A histidine in a loop, with its backbone open to hydrogen bonding, marks this site on a DUF3168 domain-containing protein from Bacteroidota. The helices beside it offer a mix of nonpolar and charged side chains to the binder, a nanobody.

Target: MALKTSFDTDALLYGILSRSPLKAALSGGIYVGDDRPDDSAAEDVVINTLALTQEYHPQRGVSNVNVYVSDKAVRVGGAEQFVADRVRLRMLTDMAVEELRAAHVTGLALTIESQTVLKAEGVRQHFTNIRVSWNIQG

Starting nanobody: QVQLVETGGGLVQAGGSLRLSCATSGFTISTAIMGWYRQAPGKERELVASIYPSGITFYADSVKGRFTISRDNAKNTISLEMNSLKPDDTAVYYCNILVYDDGFIDNWGQGTQVTVSS

The two are predicted to dock like this:
């Protein structure tokens, strides 16, 4: 089997996640890399492969799946603050993780390596960074 | 090996209720993402509701607030409680596993007919 590329792992993640119901649950969409609209304040999922070995099988690689959710306004000490919507983040993150774990793709293993909730730059959102590792046997 | 048998359909007046049941065998439903689908004459099969291993549920907009999906792991069954039925809900209803699989598996049962009269 020919070696997979980072475009192949992006397309696989897109195919796994874009099947309903996660796609239907999002107020926005599922995107690869900078295909996400620059001004989006919607609930989006962004896929980005960071690395994938190109020498021989088994190939090893890492991708990010980022699940974006708009912040909640809360009052703290009489001031309005914007904090993570942890209930919504958990729901959408759990859907993404369960779809990734349930997927069957011949010749490879996809593993959830880690999760971290981070604040998005320049927008009142937080996202869950789901780090995914690949083992592609060919 | 995988089998899915839908029951509980019938003829009902608009505003009525039905409860559909899906008996499963050949796999463990507690770890599967399961869905109820429907197909009206001349239309494509559409996902109506789904339930995840964690208990998360999703509903198509056309049935939100009226339909409830549930799972009984001990009985290996998935159910769809349908309330406030409309003529547009008329279709054959099917259950199935909702999973990405590059090896296609056709597990569709015969389905169960739901007919909603005005």
């Amino acid at each position: 089997m020919a070696l997979k590329t980072s475009f192949d792992t992006d397309a696989l993640l897109y195919g796994i996640l874009s099947r309903s119901p996660l796609k239907a649950a999002l107020s926005g969409g599922i995107y690869v890399g900078d295909d996400r609209p620059d001004d989006s304040a919607a609930e989006d999922v962004v896929i980005n492969t960071l690395a994938l070995t190109q020498e021989y099988h088994p190939q090893r690689g890492v991708s990010n799946v980022n699940v974006y959710v708009s912040d909640k306004a809360v009052r703290v000490g009489g001031a309005e603050q914007f904090v993570a919507d942890r209930v919504r983040l958990r729901m959408l993150t759990d859907m993404a993780v369960e779809e990734l774990r349930a997927a069957h793709v011949t010749g490879l293993a996809l593993t959830i390596e880690s999760q971290t909730v981070l604040k998005a730059e320049g927008v009142r959102q937080h996202f869950t960074n789901i780090r995914v590792s690949w083992n592609i046997q060919g | 090996q995988v089998q899915l048998v839908e029951t509980g359909g019938g003829l009902v007046q608009a505003g009525g209720s039905l409860r559909l049941s899906c008996a499963t065998s050949g796999f463990t439903i507690s770890t599967a993402i399961m869905g109820w689908y429907r197909q009206a004459p001349g239309k494509e099969r559409e996902l109506v509701a789904s339930i995840y291993p964690s208990g998360i549920t999703f509903y198509a907009d056309s049935v939100k607030g009226r339909f409830t999906i549930s799972r009984d792991n001990a009985k290996n069954t998935i159910s769809l409680e349908m309330n406030s039925l409309k003529p547009d809900d008329t279709a054959v209803y099917y259950c199935n596993i909702l999973v990405y699989d590059d090896g296609f598996i056709d597990n569709w049962g015969q389905g169960t007919q739901v007919t909603v009269s005005s």

All structures and binding effects here are predictions; none of these nanobodies has been made or tested. Numbering is sequential along each chain. Each variant is compared with the reference, the best design so far, and its substitutions carry forward only if it becomes the new reference.

## Position 52

Binder Y52, in CDR2, lies against target P21, M95, E98 and E99 and hydrogen-bonds to E99. What does Y to K at position 52 do?

Result: The variant ranks far worse, with no reliable binding pose. Lysine could complement the glutamates, but probably cannot replace the ring's broad contact.

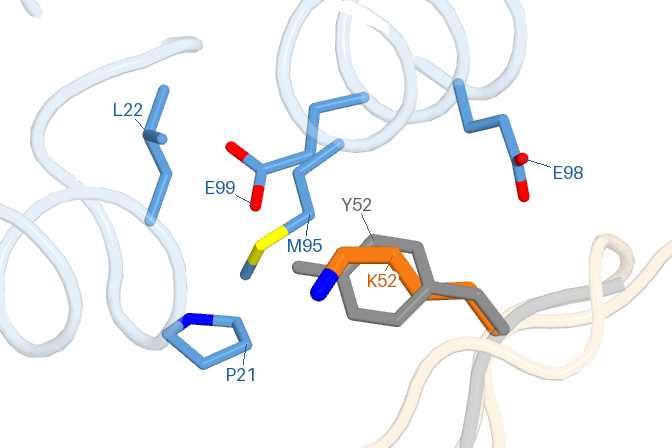
Y to K at position 52, overlaid on the reference pose near target P21, M95, E98 and E99, with the old side chain gray, the new one orange and target residues blue. Throughout, dashed lines are the polar contacts of just the one model drawn; the discussion ignores those that don't recur across predictions.

## Position 56

Binder I56, also in CDR2, rests on target M91 and M95. How does I to G at position 56 fare?

Result: It underperforms badly in silico, and its placement is uncertain. Glycine likely leaves the methionines uncovered and loosens the loop.

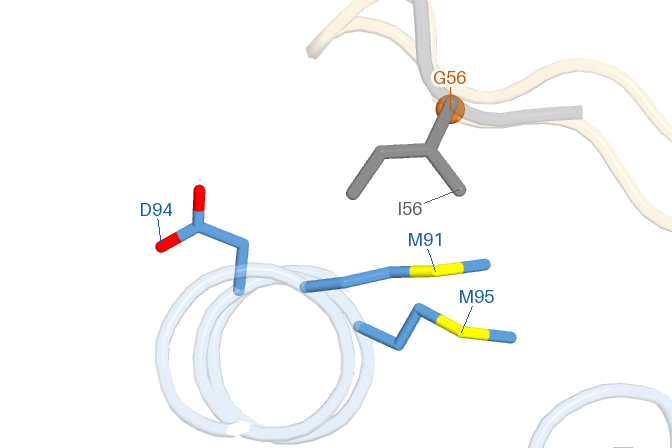
I to G at position 56, overlaid near target M91, D94 and M95.

## Positions 52 and 56

These two binder residues both touch target M95. What follows from Y to H at position 52 with I to W at position 56?

Result: The pair ranks far worse and yields no convincing complex. Both new residues are aromatic, but either may fit poorly.

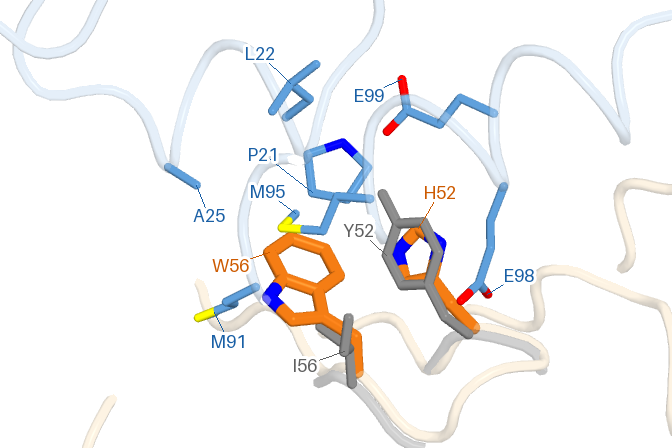
Y to H at 52 and I to W at 56, overlaid near target P21, M91, M95 and E99.

## Position 54

Binder S54, in CDR2, hydrogen-bonds to target E98. What happens with S to R at position 54?

Result: This variant ranks better and becomes the reference. Arginine lies along E98, whose negative charge may suit it despite target R101 nearby. Elsewhere, binder F104 gains contact with target R19, while I56 leaves M91.

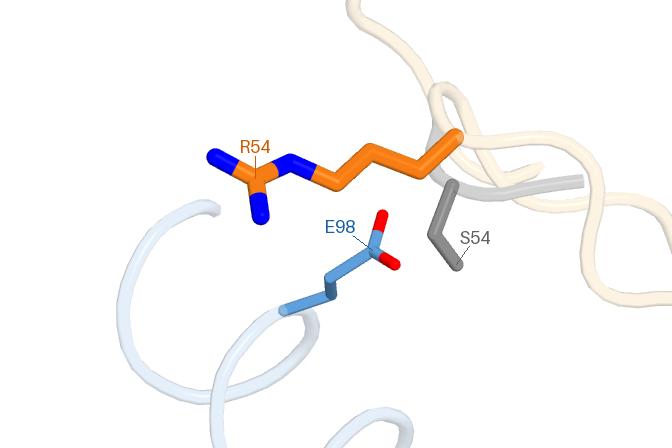
S to R at position 54, beside target E98.

## Position 101

In the reference, binder D101 in CDR3 hydrogen-bonds to target H104. How does D to T at position 101 compare?

Result: It ranks far worse. Threonine only grazes H104, and binder V99 loses target A102. The lost hydrogen bond may have helped position the loop.

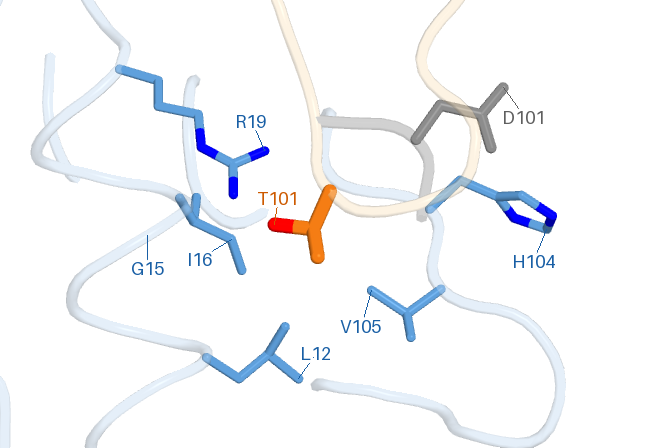
D to T at position 101, near target R19, H104 and V105.

## Positions 33 and 52

Binder I33, in CDR1, touches target E99, the hydrogen-bond partner of Y52. What comes of I to H at position 33 with Y to R at position 52?

Result: The variant underperforms heavily in silico, without a dependable pose. Losing the tyrosine again is a plausible cause, though histidine may contribute.

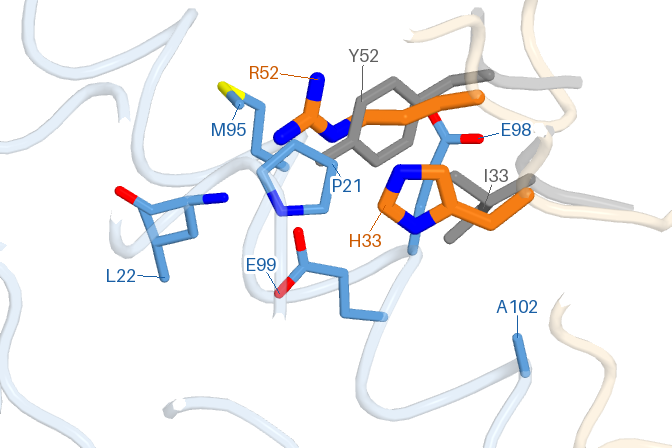
I to H at 33 and Y to R at 52, overlaid near target P21, M95 and E99.

## Position 57

Binder T57, in CDR2, only brushes target M91. What is the effect of T to I at position 57?

Result: Isoleucine ranks better and joins the reference. It too hardly reaches M91, and binder V99 loses target A102, so the contacts do not explain the gain.

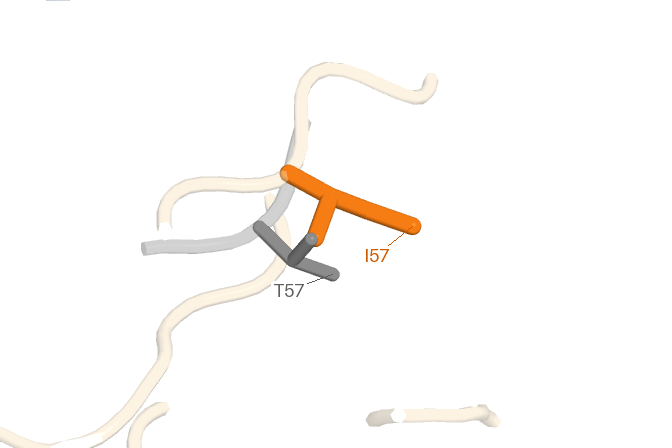
T to I at position 57, with no target residue close enough to draw.

## Position 98

Binder L98, in CDR3, sits against target S20 and P21. How does L to N at position 98 fare?

Result: It ranks worse. Asparagine keeps both neighbors and some contacts form elsewhere, but binder Y100 loses target A103 and binder F104 loses I16 and R19. A polar amide may suit this spot less well than a hydrocarbon.

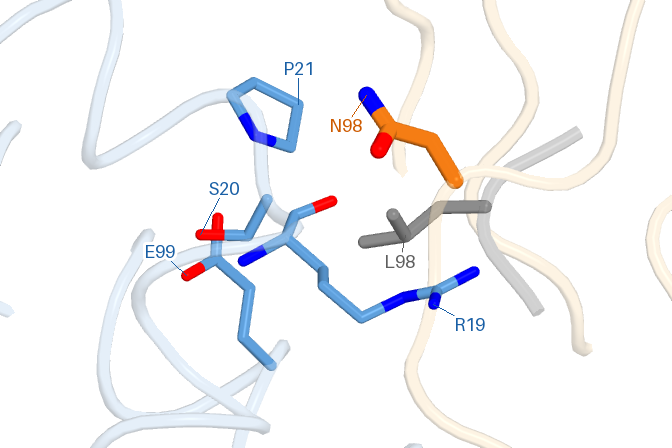
N replacing L at position 98, near target R19, S20 and P21.

## Positions 53 and 100

Binder P53 skims target E98. Binder Y100, in CDR3, contacts G15, I16, A103 and V105 and pairs its backbone with that of target H104. What do P to R at position 53 and Y to L at position 100 do?

Result: Together they rank far worse, leaving the pose unresolved. Losing either proline's rigidity or tyrosine's ring could be responsible.

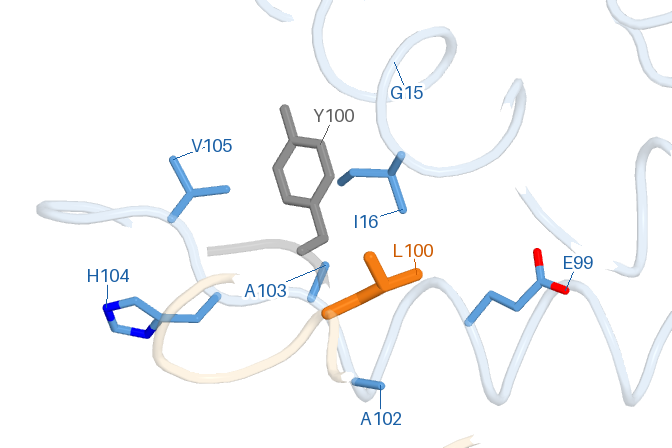
Y to L at position 100, overlaid near target I16, A103, H104 and V105.

## Position 56 again

Binder I56 now touches target D94 and M95. What about I to Y at position 56?

Result: Tyrosine underperforms by a wide margin in silico, and no trustworthy pose emerges. Its hydroxyl may be hard to accommodate, or it may fit poorly alongside binder R54.

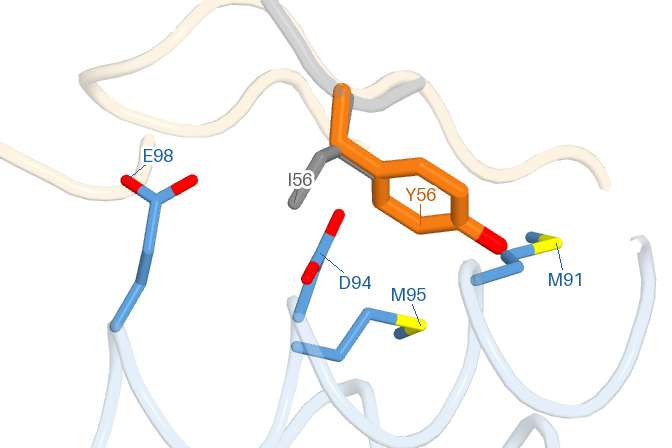
I to Y at position 56, overlaid near target M91, D94 and M95.

## Position 54 again

Binder R54 lies near target R101 and against E98, with a backbone hydrogen bond to the latter. What does R to E at position 54 do?

Result: The charge reversal ranks far worse, with no settled pose. Repulsion from E98 probably outweighs any attraction to R101.

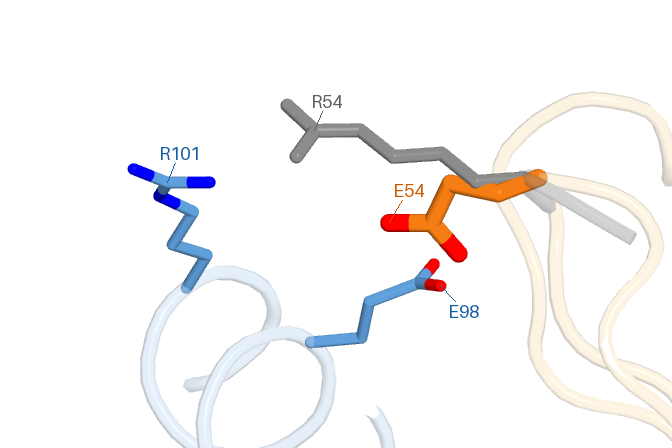
R to E at position 54, overlaid near target E98 and R101.

## Position 58

Binder F58, in CDR2, spans target A24, A25, M91 and M95. How does F to I at position 58 compare?

Result: It ranks far worse and cannot be placed reliably. Isoleucine is also hydrophobic, but likely too short to bridge the alanines and methionines.

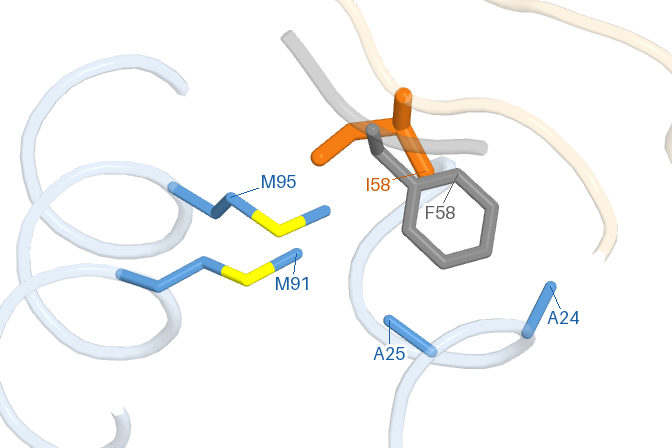
F to I at position 58, near target A24, A25, M91 and M95.

## Position 98 again

Binder L98 still meets target S20 and P21. What follows from L to V at position 98?

Result: Valine outperforms the reference in silico and is kept. It touches R19 and S20, while binder I33 gains P21 and A102, and P53 gains A102. Binder Y52 loses P21, and I56 loses D94 and M95. A smaller nonpolar side chain may let the nanobody settle differently.

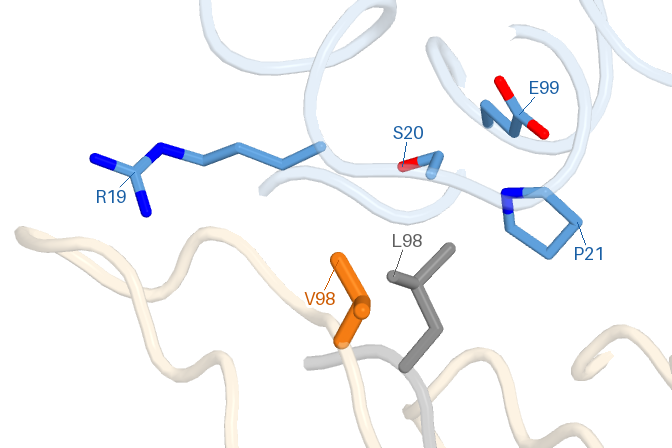
L to V at position 98, near target R19, S20 and P21.

## Positions 54 and 56

Binder R54 now forms a salt bridge with target E98 and presses against R101, while I56 touches E98. What comes of R to S at position 54 with I to F at position 56?

Result: The pair ranks better and becomes the reference. Serine hydrogen-bonds to E98 and phenylalanine covers D94, M95 and E98, though binder Y52 loses M95. Broader packing and relief of charge repulsion may both help; their contributions cannot be separated.

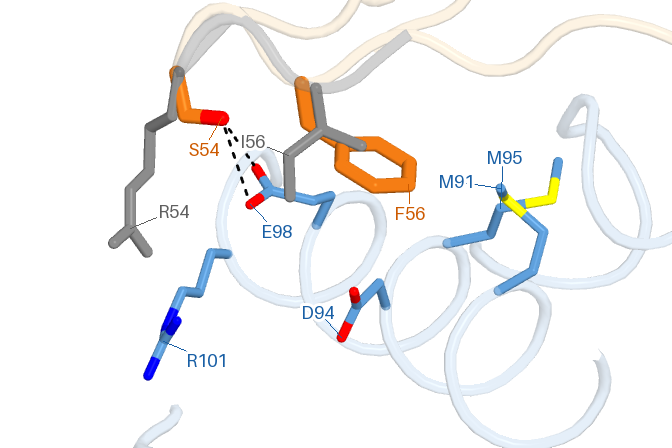
R to S at 54 and I to F at 56, near target D94, M95, E98 and R101.

## Position 100

Binder Y100 now contacts target L12, A103 and V105, still pairing with the H104 backbone. What does Y to N at position 100 do?

Result: The variant ranks worse. Asparagine keeps that pairing and hydrogen-bonds to the I16 backbone, but loses L12 and V105. Binder D106 also loses its salt bridge to target R19. The ring's nonpolar contact seems worth more than the added bond.

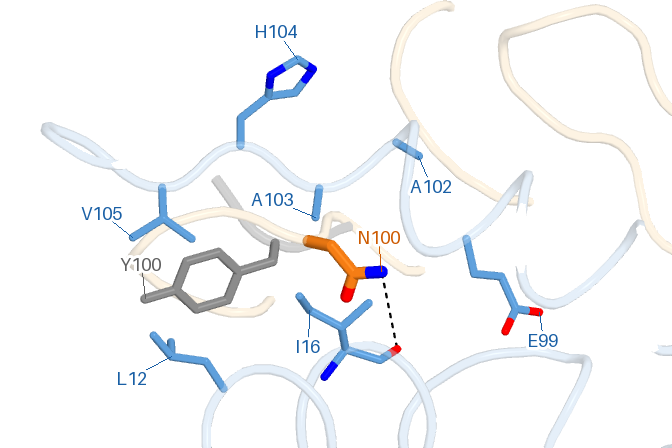
Y to N at position 100, near target L12, I16, H104 and V105.

## What the target wants

The best design carries F56, I57 and V98, with position 54 back to serine. It ranks far better than the start and has a confidently predicted interface.

Final nanobody: QVQLVETGGGLVQAGGSLRLSCATSGFTISTAIMGWYRQAPGKERELVASIYPSGFIFYADSVKGRFTISRDNAKNTISLEMNSLKPDDTAVYYCNIVVYDDGFIDNWGQGTQVTVSS

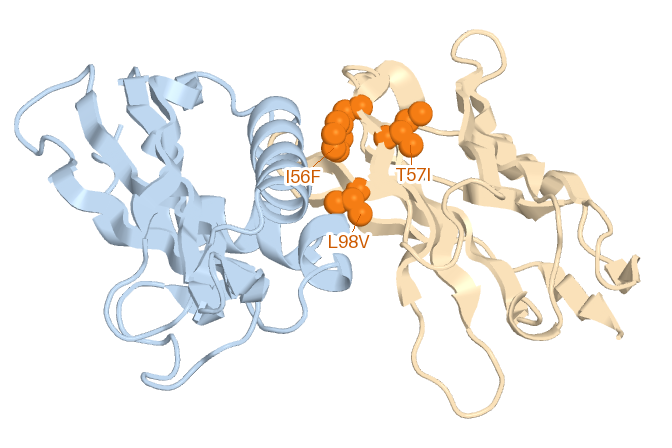
The final complex, with the target pale blue, the binder pale orange and side chains that differ from the start as orange spheres.

The predictions favor aromatic binder residues: Y52 against target E98 and E99, F58 across A25 and the methionines, and Y100 against L12 and V105. Binder position 56 accepts isoleucine, or phenylalanine when paired with S54, and position 54 suits serine or arginine facing target E98. Binder position 98 prefers a small nonpolar side chain, while I57 helps for unclear reasons. Binder D101 is worth keeping, and the backbones of binder Y100 and D102 pair with target H104 in both the starting and final models.

The predictions disfavor replacing Y52, shrinking F58 or Y100, and giving the binder glutamate at 54, glycine or tyrosine at 56, or asparagine at 98.